User: The target is the DUF6966 domain-containing protein from Hyphomicrobiales, and the site is a helical surface where acidic side chains sit close to small, greasy ones. A binder has to satisfy the acids without leaving them facing a like charge, and still bury enough nonpolar surface. The starting binder is a nanobody.
Target sequence: MPLHPDILRFASALRELETHLCANDAPHWAHHIARCAASIEQSDYYGVERFLGLFGGMGSLNDLILHRNGQMLTTENDELRTLLTRSYEMADALRRERL
Starting nanobody sequence: QVQLQESGGGLVQAGGSLRLSCAASGITIRNKAMAWYRQTPGKQRERIAIIFPTGTTFYVDSVKGRFTISRDDAKNTMYLQMNSLIPEDTAVYYCNLIVTRGGTATQFWGRGTQVTVSS

Folding the sequences together gives this model.
Amino acid sequence: MPLHPDILRFASALRELETHLCANDAPHWAHHIARCAASIEQSDYYGVERFLGLFGGMGSLNDLILHRNGQMLTTENDELRTLLTRSYEMADALRRERL
Amino acid sequence: QVQLQESGGGLVQAGGSLRLSCAASGITIRNKAMAWYRQTPGKQRERIAIIFPTGTTFYVDSVKGRFTISRDDAKNTMYLQMNSLIPEDTAVYYCNLIVTRGGTATQFWGRGTQVTVSS
């Protein structure tokens, strides 16, 4: 069966987030996002739960600040916040719709 | 072999416009992020605009409202429309293609095109 449009949009948002993380020296987080995206692309709801699980506690994805050569990246961190917020809202909506 | 070729640069008066193109060969741009960077002598390259496959775009503040990044996946080409140019926009402009797989990115670069804005 084809994926629901909302699931496709979430997968796409995760792939954009993965690309941004890769391009800004956060490969550890990029790998986590890639795994979530792969699960979602295979219709595996666990990908939603896995993604939301990255936002808990100190040092979570929500605390990530991008740096280059020890200097905080202002523009790229603003972009990260936009991508994270969009992806989180999509994931939370998918979780709510299944309950 | 992946190649990115910029064109459309040149000399323009302040307040003028230019449209840069980046044609890709040896790889499709479909489903890949692309960006424009610029560089002046003695400075690091600055990413000024990025476009994602979904059409999501981001710009640095210095070009917001004046520059527009776009893509035509059928023509395998990315564009930068540059309006209201000022002398501070003088730089070599580079095309960048980002290929992401499994949390790892490979970046491809063009050779650059010079933009010179005279006062």
How does the starting design handle that problem?

Expert: It divides the work between two loops. In CDR2, binder F52 packs on target E16 and T19, binder T54 and T56 hydrogen-bond to target E16, and binder F58 packs on target E79, T82 and L83. In CDR3, binder I98 and T100 meet target T19, T100 also touches target E18, and A105 packs on target C22. The backbones of binder G102 and G103 hydrogen-bond to target H31 and E18. From the framework, binder R47 forms a salt bridge with target E79. Residues are numbered sequentially along each chain. Structures and outcomes alike are computer predictions, judged at the binding interface; nothing here has been measured.

User: Start with T100 in CDR3, which packs on target E18 and T19 and hydrogen-bonds to T19. Assuming the T100N variant were built, would it beat the reference, here the starting design, at binding the target?

Expert: Probably not; it is predicted to fall short, so the reference stays. N100 hydrogen-bonds to target E18 and packs on E18 and C22, but both contacts with target T19 are gone. A likely reason is that asparagine lacks threonine's methyl group and is more polar, which suits this partly greasy spot less well.

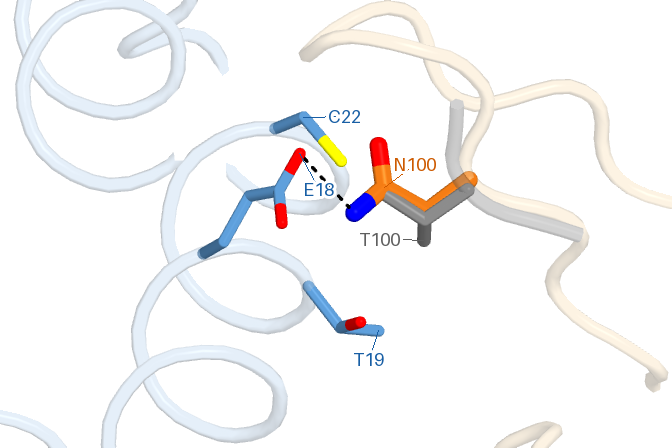
T100N beside target E18, T19 and C22, with the old side chain in gray, the new one in orange and the target's residues in blue. These views use one predicted model apiece and draw its polar contacts as dashes; the discussion ignores those that don't recur across predictions.

User: Now three CDR2 substitutions together: F52E, T56V and F58Y. Would swapping the reference for this variant improve the predicted hit?

Expert: No, it is a large predicted setback. The reference has F52 against target E16 and T19, T56 hydrogen-bonded to E16, and F58 against E79, T82 and L83. None of the three new side chains is placed with confidence, so their contacts can't be read. E52 gives up an aromatic ring and brings a negative charge towards acidic E16, a plausible problem, but the three substitutions can't be separated.

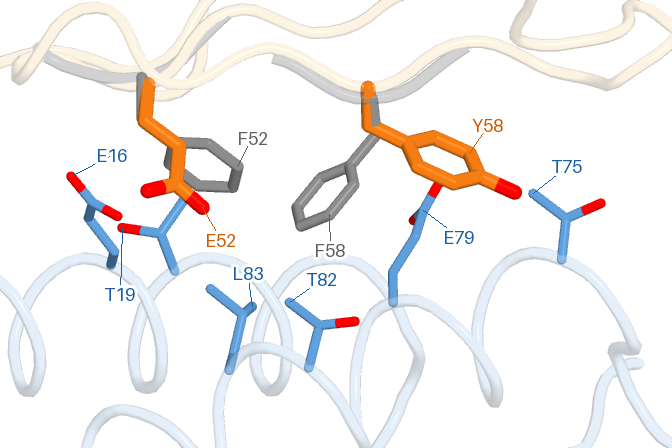
F52E and F58Y, laid onto the earlier design's pose, near target E16, T19, T75, E79, T82 and L83.

User: Next, F58H in CDR2 with G102S and G103Y in CDR3. Does this variant compromise predicted binding relative to the reference?

Expert: Yes, it compromises it badly in the prediction. F58 had packed on target E79, T82 and L83, while the backbones of G102 and G103 had hydrogen-bonded to H31 and E18. The model is unsure where any of the replacements sits. Histidine is more polar than phenylalanine, which may suit the area near L83 poorly, but the loss can't be pinned on one substitution.

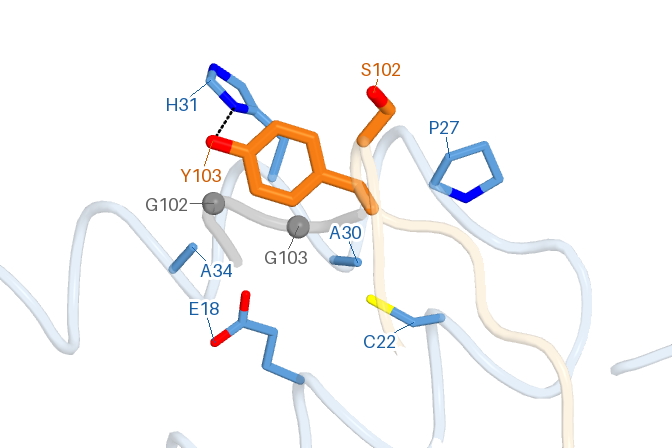
G102S and G103Y near target E18, C22, P27, A30, H31 and A34.

User: What's the predicted binding outcome of F52A, R101E and G103F together? In the reference, R101 makes only slight contact with target E18.

Expert: A large reduction. F52's packing on target E16 and T19 and G103's backbone hydrogen bond to E18 can no longer be counted on, because none of the new residues has a trustworthy position. Two changes look unfavorable on simple chemistry: A52 loses the aromatic ring, and E101 replaces a positive charge near acidic E18 with a negative one. How much each contributes is unknown.

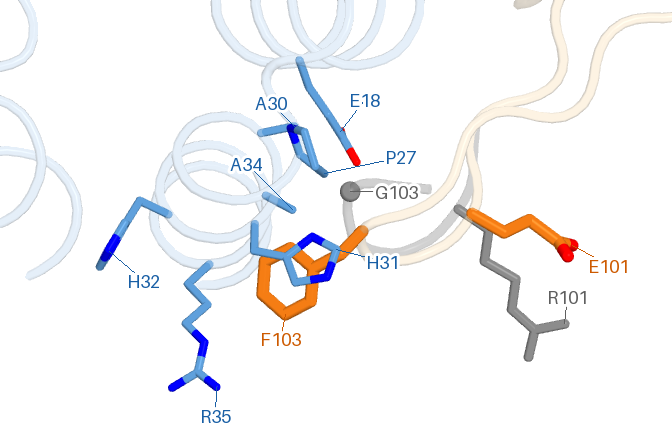
R101E and G103F, laid onto the earlier design's pose, near target E18, P27, A30, H31, H32, A34 and R35.

User: Comment on whether G102D, alone in CDR3, favours or disfavours binding to the target.

Expert: It is predicted to favour binding, a plain improvement, so the reference now carries D102. The backbone hydrogen bond from G102 to target H31 gives way to light contact with E18, H31 and A34. An acid near H31 could be helpful if that histidine carries positive charge, but E18 is also close, and these thin contacts don't really explain the gain.

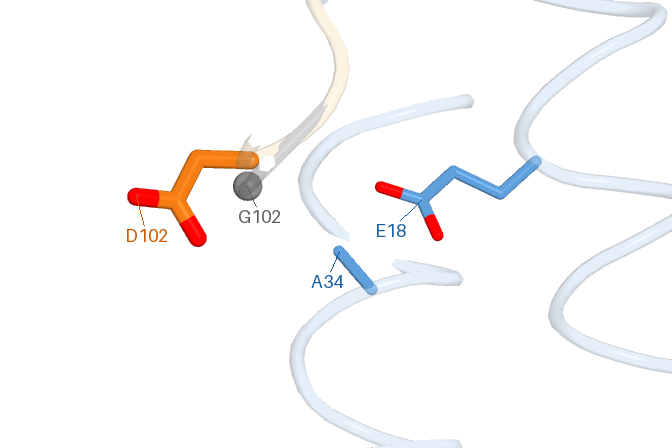
G102D near target E18 and A34.

User: So if I introduce F52R and F58Y into the D102 reference, does predicted binding go down?

Expert: Yes, it drops sharply in the prediction. F52 packs on target E16 and T19, and F58 on E79, T82 and L83; neither R52 nor Y58 settles into a dependable position. R52 offers a charge opposite to that of E16, yet the variant still fails, which hints that an aromatic ring at 52 matters more than charge. Y58 could share the blame.

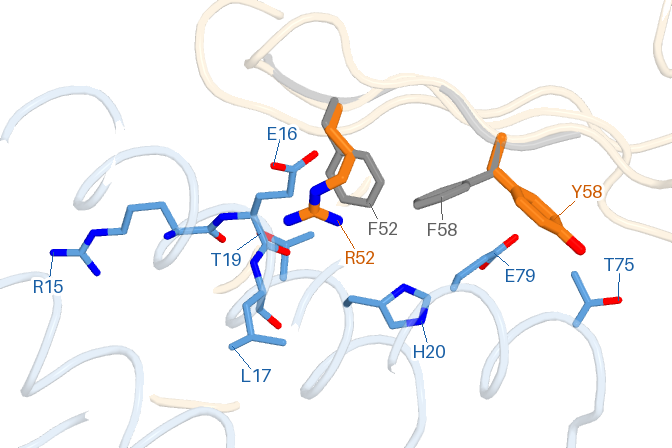
F52R and F58Y, laid onto the earlier design's pose, near target R15, E16, L17, T19, H20, T75 and E79.

User: Assuming a variant with F52I and F58W were built, would it beat the reference at binding the target?

Expert: Probably not; it is predicted to fall far short. Both changes replace the same two CDR2 phenylalanines, and again neither new side chain is confidently located against the target. I52 stays greasy but isn't aromatic, while W58 stays aromatic but is larger. The loss could come from the missing ring, the extra bulk, or both.

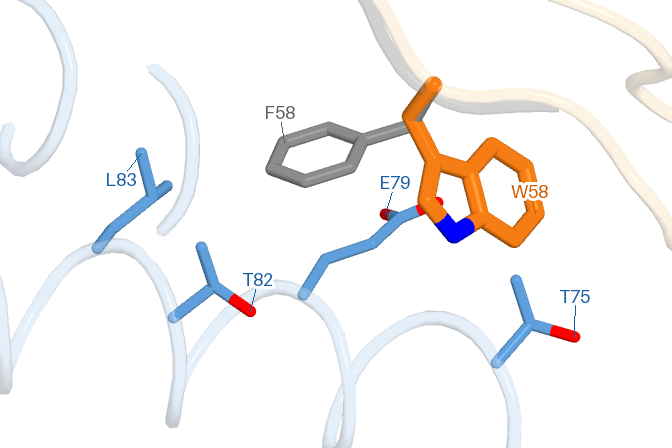
F58W, laid onto the earlier design's pose, near target T75, E79, T82 and L83.

User: Would swapping the reference for a variant with F52L, T54N and A105L improve the predicted hit? T54 hydrogen-bonds to and packs on target E16, and A105 packs on target C22.

Expert: No, it is another large predicted setback. The three new side chains lack reliable positions, so the fate of those contacts, and of F52's packing on E16 and T19, is unclear. L52 is greasy but has no ring, and L105 is much bulkier than alanine; either could plausibly hurt, and N54 can't be excluded.

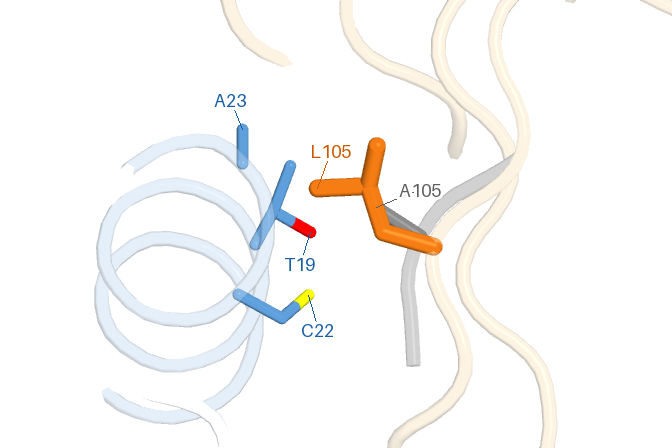
A105L, laid onto the earlier design's pose, near target T19, C22 and A23.

User: Does a variant with F58K, I98N and A105T compromise predicted binding relative to the reference?

Expert: Yes, severely, according to the prediction. The reference places F58 on target E79, T82 and L83, I98 on T19, and A105 on C22. No replacement has a clear pose. K58 might have been expected to suit acidic E79, but it gives up an aromatic ring, and N98 swaps a greasy side chain for a polar one. Which substitution matters most is unresolved.

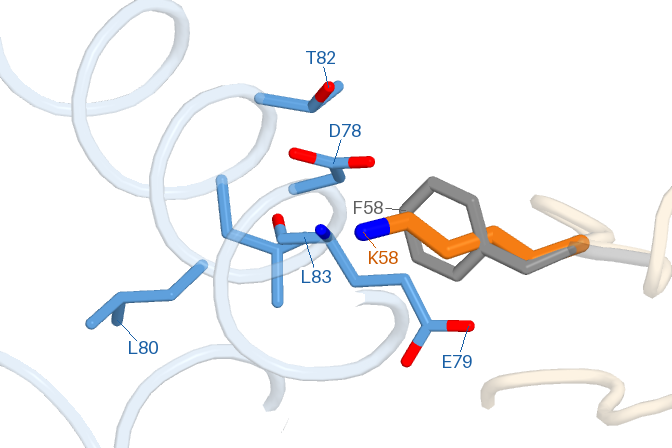
F58K, laid onto the earlier design's pose, near target D78, E79, L80, T82 and L83.

User: What's the predicted binding outcome of G103L on its own?

Expert: A large reduction. L103 packs on target C22, A30 and H31, but the backbone hydrogen bond from G103 to E18 disappears. Nearby, F52 loses its packing on T19, and T100 loses its packing on E18 and its hydrogen bond to T19. T54 gains a backbone hydrogen bond to E16, and A105 reaches A23. The added bulk probably costs the neighbouring residues more than leucine earns.

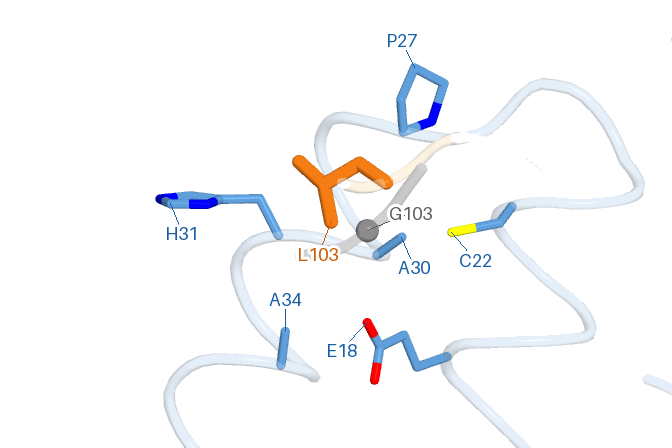
G103L near target E18, C22, P27, A30, H31 and A34.

User: Comment on whether G103Y, this time alone and in the D102 reference, favours or disfavours binding to the target.

Expert: It is predicted to do neither; the two come out about even, and the reference is unchanged. Y103 packs on target P27, A30, H31 and A34, and A105 also reaches A23. In exchange, the backbone hydrogen bond to E18 and T100's contacts with E18 and T19 are lost. Tyrosine's large aromatic surface may roughly repay those losses.

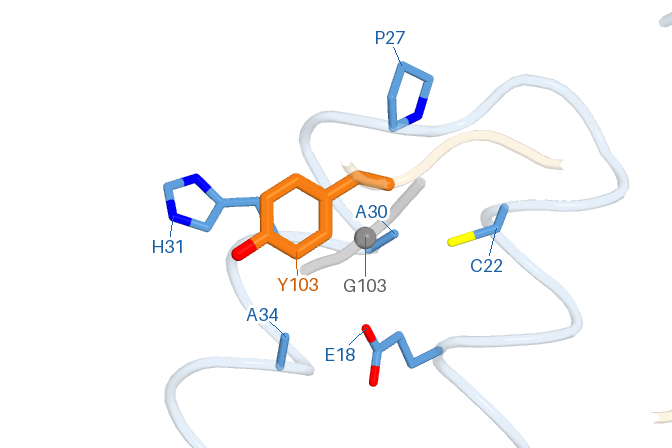
G103Y near target E18, C22, P27, A30, H31 and A34.

User: So if I introduce F52Y and T100V together, does predicted binding go down? T100 now packs on target E18, T19 and C22 and hydrogen-bonds to T19.

Expert: No, it goes up, a plain predicted improvement, and the reference now carries Y52, V100 and D102. Y52 keeps the packing on target E16 and T19 and adds a hydrogen bond to H20. V100 keeps all three packing contacts but gives up the hydrogen bond to T19. Tyrosine's ring plus a polar group fits this mixed surface well, though the pair was not separated.

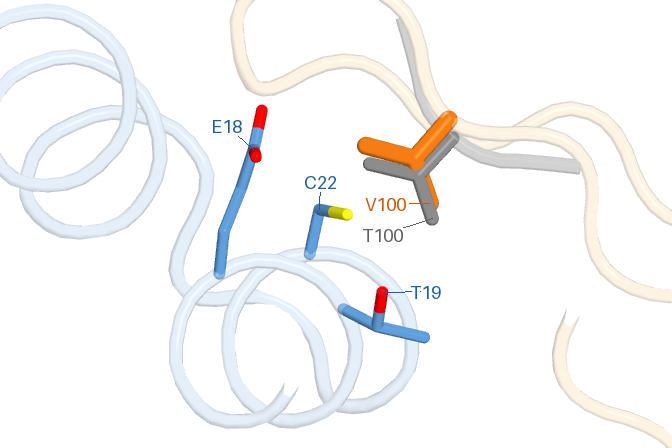
T100V near target E18, T19 and C22.

User: Assuming a variant with T56D and A105L were built, would it beat the reference at binding the target? T56 hydrogen-bonds to target E16 and R86.

Expert: Probably not; it is predicted to fall far short. Neither D56 nor L105 has a confident position, leaving T56's hydrogen bonds and A105's packing on C22 in doubt. D56 could suit R86 but would bring a negative charge near E16, and L105 adds bulk where alanine was small. Either might be responsible.

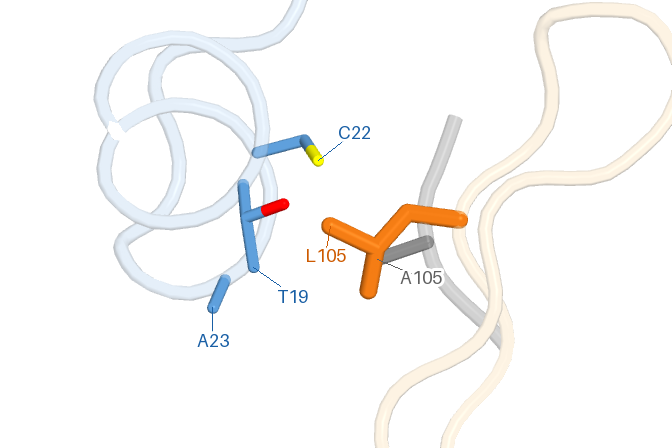
A105L, laid onto the earlier design's pose, near target T19, C22 and A23.

User: Would swapping the reference for the A105S variant improve the predicted hit?

Expert: No, it is a lateral change in the prediction, and the reference stays. S105 packs on target C22 just as A105 does. Serine is only slightly larger than alanine, so the close fit probably survives, and its added polar group makes no recorded new contact.

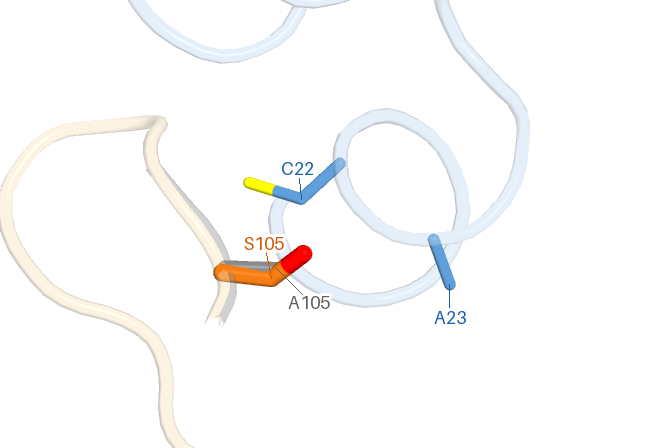
A105S near target C22 and A23.

User: Does a variant with I98T and A105V compromise predicted binding relative to the reference?

Expert: Yes, by a large predicted margin. V105 still packs on target C22, but T98 only grazes T19, where I98 had packed. D102 also loses a hydrogen bond to H31, and G103 its backbone hydrogen bond to E18; T54 gains one from its backbone to E16. Threonine's smaller, more polar side chain may bury too little here, though A105V could contribute.

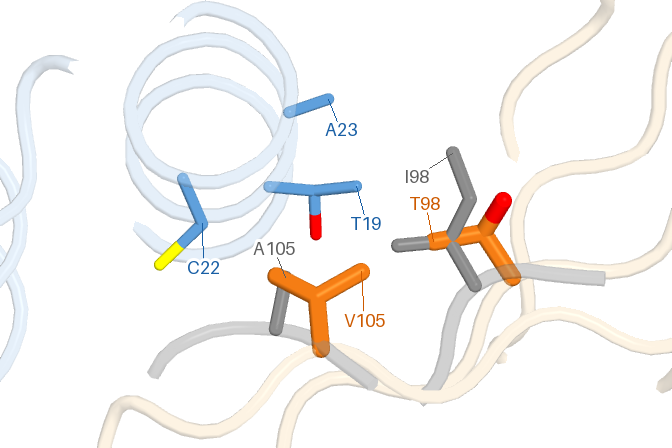
I98T and A105V near target T19, C22 and A23.

User: What's the predicted binding outcome of T54G, V100T and A105S together?

Expert: No meaningful shift, so the reference keeps V100, T54 and A105. G54 loses the side chain that packed on target E16 but hydrogen-bonds to it through its backbone. T100 keeps the packing on E18, T19 and C22 and regains the hydrogen bond to T19. S105 still packs on C22, and D102 gains a backbone hydrogen bond to E18. The exchanges seem to balance.

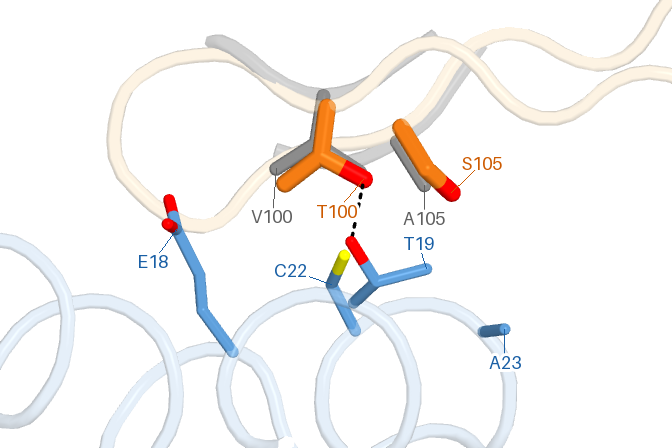
V100T and A105S near target E18, T19, C22 and A23.

User: Comment on whether Y52L, T54S and V100S together favour or disfavour binding to the target.

Expert: They are predicted to disfavour it, a plain loss. L52 packs only on target E16, giving up T19 and the hydrogen bond to H20. S100 keeps T19 but loses E18 and C22. S54 hydrogen-bonds to E16 through both side chain and backbone, P53 now packs on E16 and I98 on A23, but T56 loses its hydrogen bond to E16. Less aromatic and greasy surface at 52 and 100 is a likely cause, with the shares unknown.

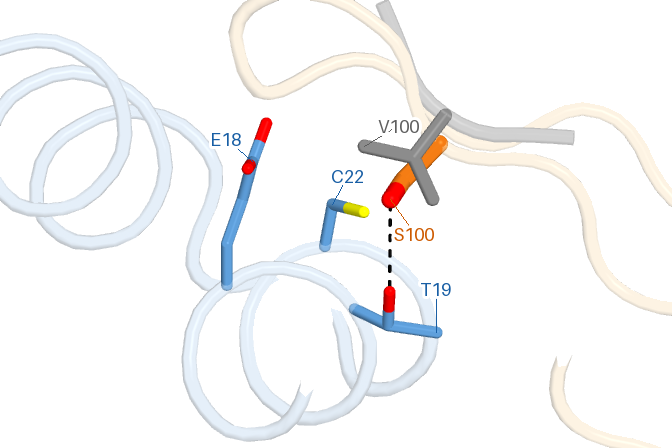
V100S near target E18, T19 and C22.

User: So if I introduce P53S, T54G and V100T, does predicted binding go down? P53 has no steady contact with the target in the reference.

Expert: No, it goes up, a plain predicted improvement, and all three substitutions are carried forward. S53 touches target E16 only lightly. G54 hydrogen-bonds to E16 through its backbone, and so does G55, newly. T100 keeps its packing and regains the hydrogen bond to T19, while Y52 now also packs on H20. Backbone hydrogen bonds may answer E16 without a bulky side chain, but no single substitution can be credited.

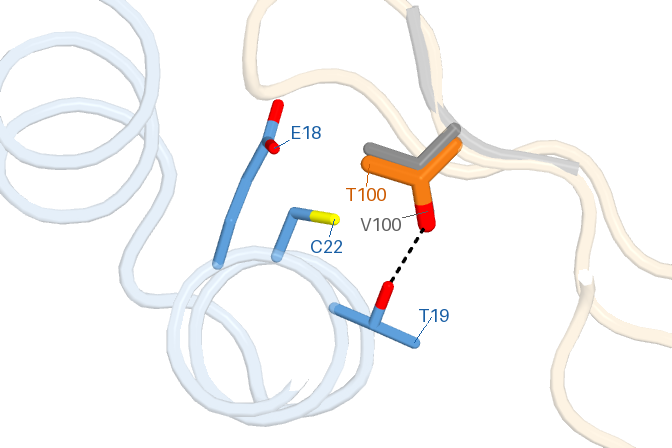
V100T near target E18, T19 and C22.

User: Which design stands as the best, and how does it differ from the start?

Expert: The variant just described. It carries F52Y, P53S, T54G and G102D, with threonine back at 100, and is predicted to be far better than the starting design. D102 has no steady target contact in this final model, so its benefit remains poorly explained.
Final nanobody sequence: QVQLQESGGGLVQAGGSLRLSCAASGITIRNKAMAWYRQTPGKQRERIAIIYSGGTTFYVDSVKGRFTISRDDAKNTMYLQMNSLIPEDTAVYYCNLIVTRDGTATQFWGRGTQVTVSS

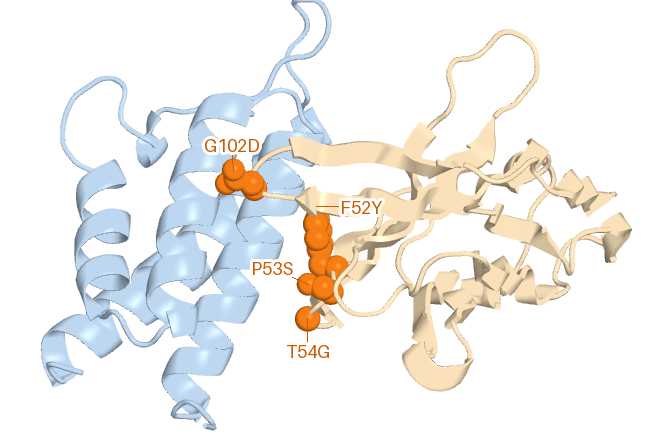
The whole final complex, with the target in pale blue, the binder in pale orange and the side chains that differ from the start as orange spheres.

User: What does this target want from a binder?

Expert: The predictions favor an aromatic side chain at binder 52, ideally tyrosine, which packs on target E16, T19 and H20 and hydrogen-bonds to H20. Every non-aromatic replacement there sat in a losing variant, though always with other changes. Phenylalanine at 58, against target E79, T82 and L83, is best kept: tyrosine, histidine, tryptophan and lysine all appeared in heavy losses, never alone.

Around target E16, the predictions favor hydrogen bonds from the backbones of G54 and G55 and from T56, and give reason to be wary of added negative charge. R47 supplies the positive partner for target E79.

In CDR3, position 100 suits a compact side chain with a methyl group: threonine or valine, rather than asparagine or, less certainly, serine. I98 should probably stay greasy against target T19 and A23. Position 105 should stay small beside target C22; alanine and serine come out level, while the larger residues appeared only in losing combinations. G103 is a safe choice, since leucine alone is predicted to hurt badly and tyrosine alone to change little. Aspartate at 102 is favored, for reasons the contacts leave open.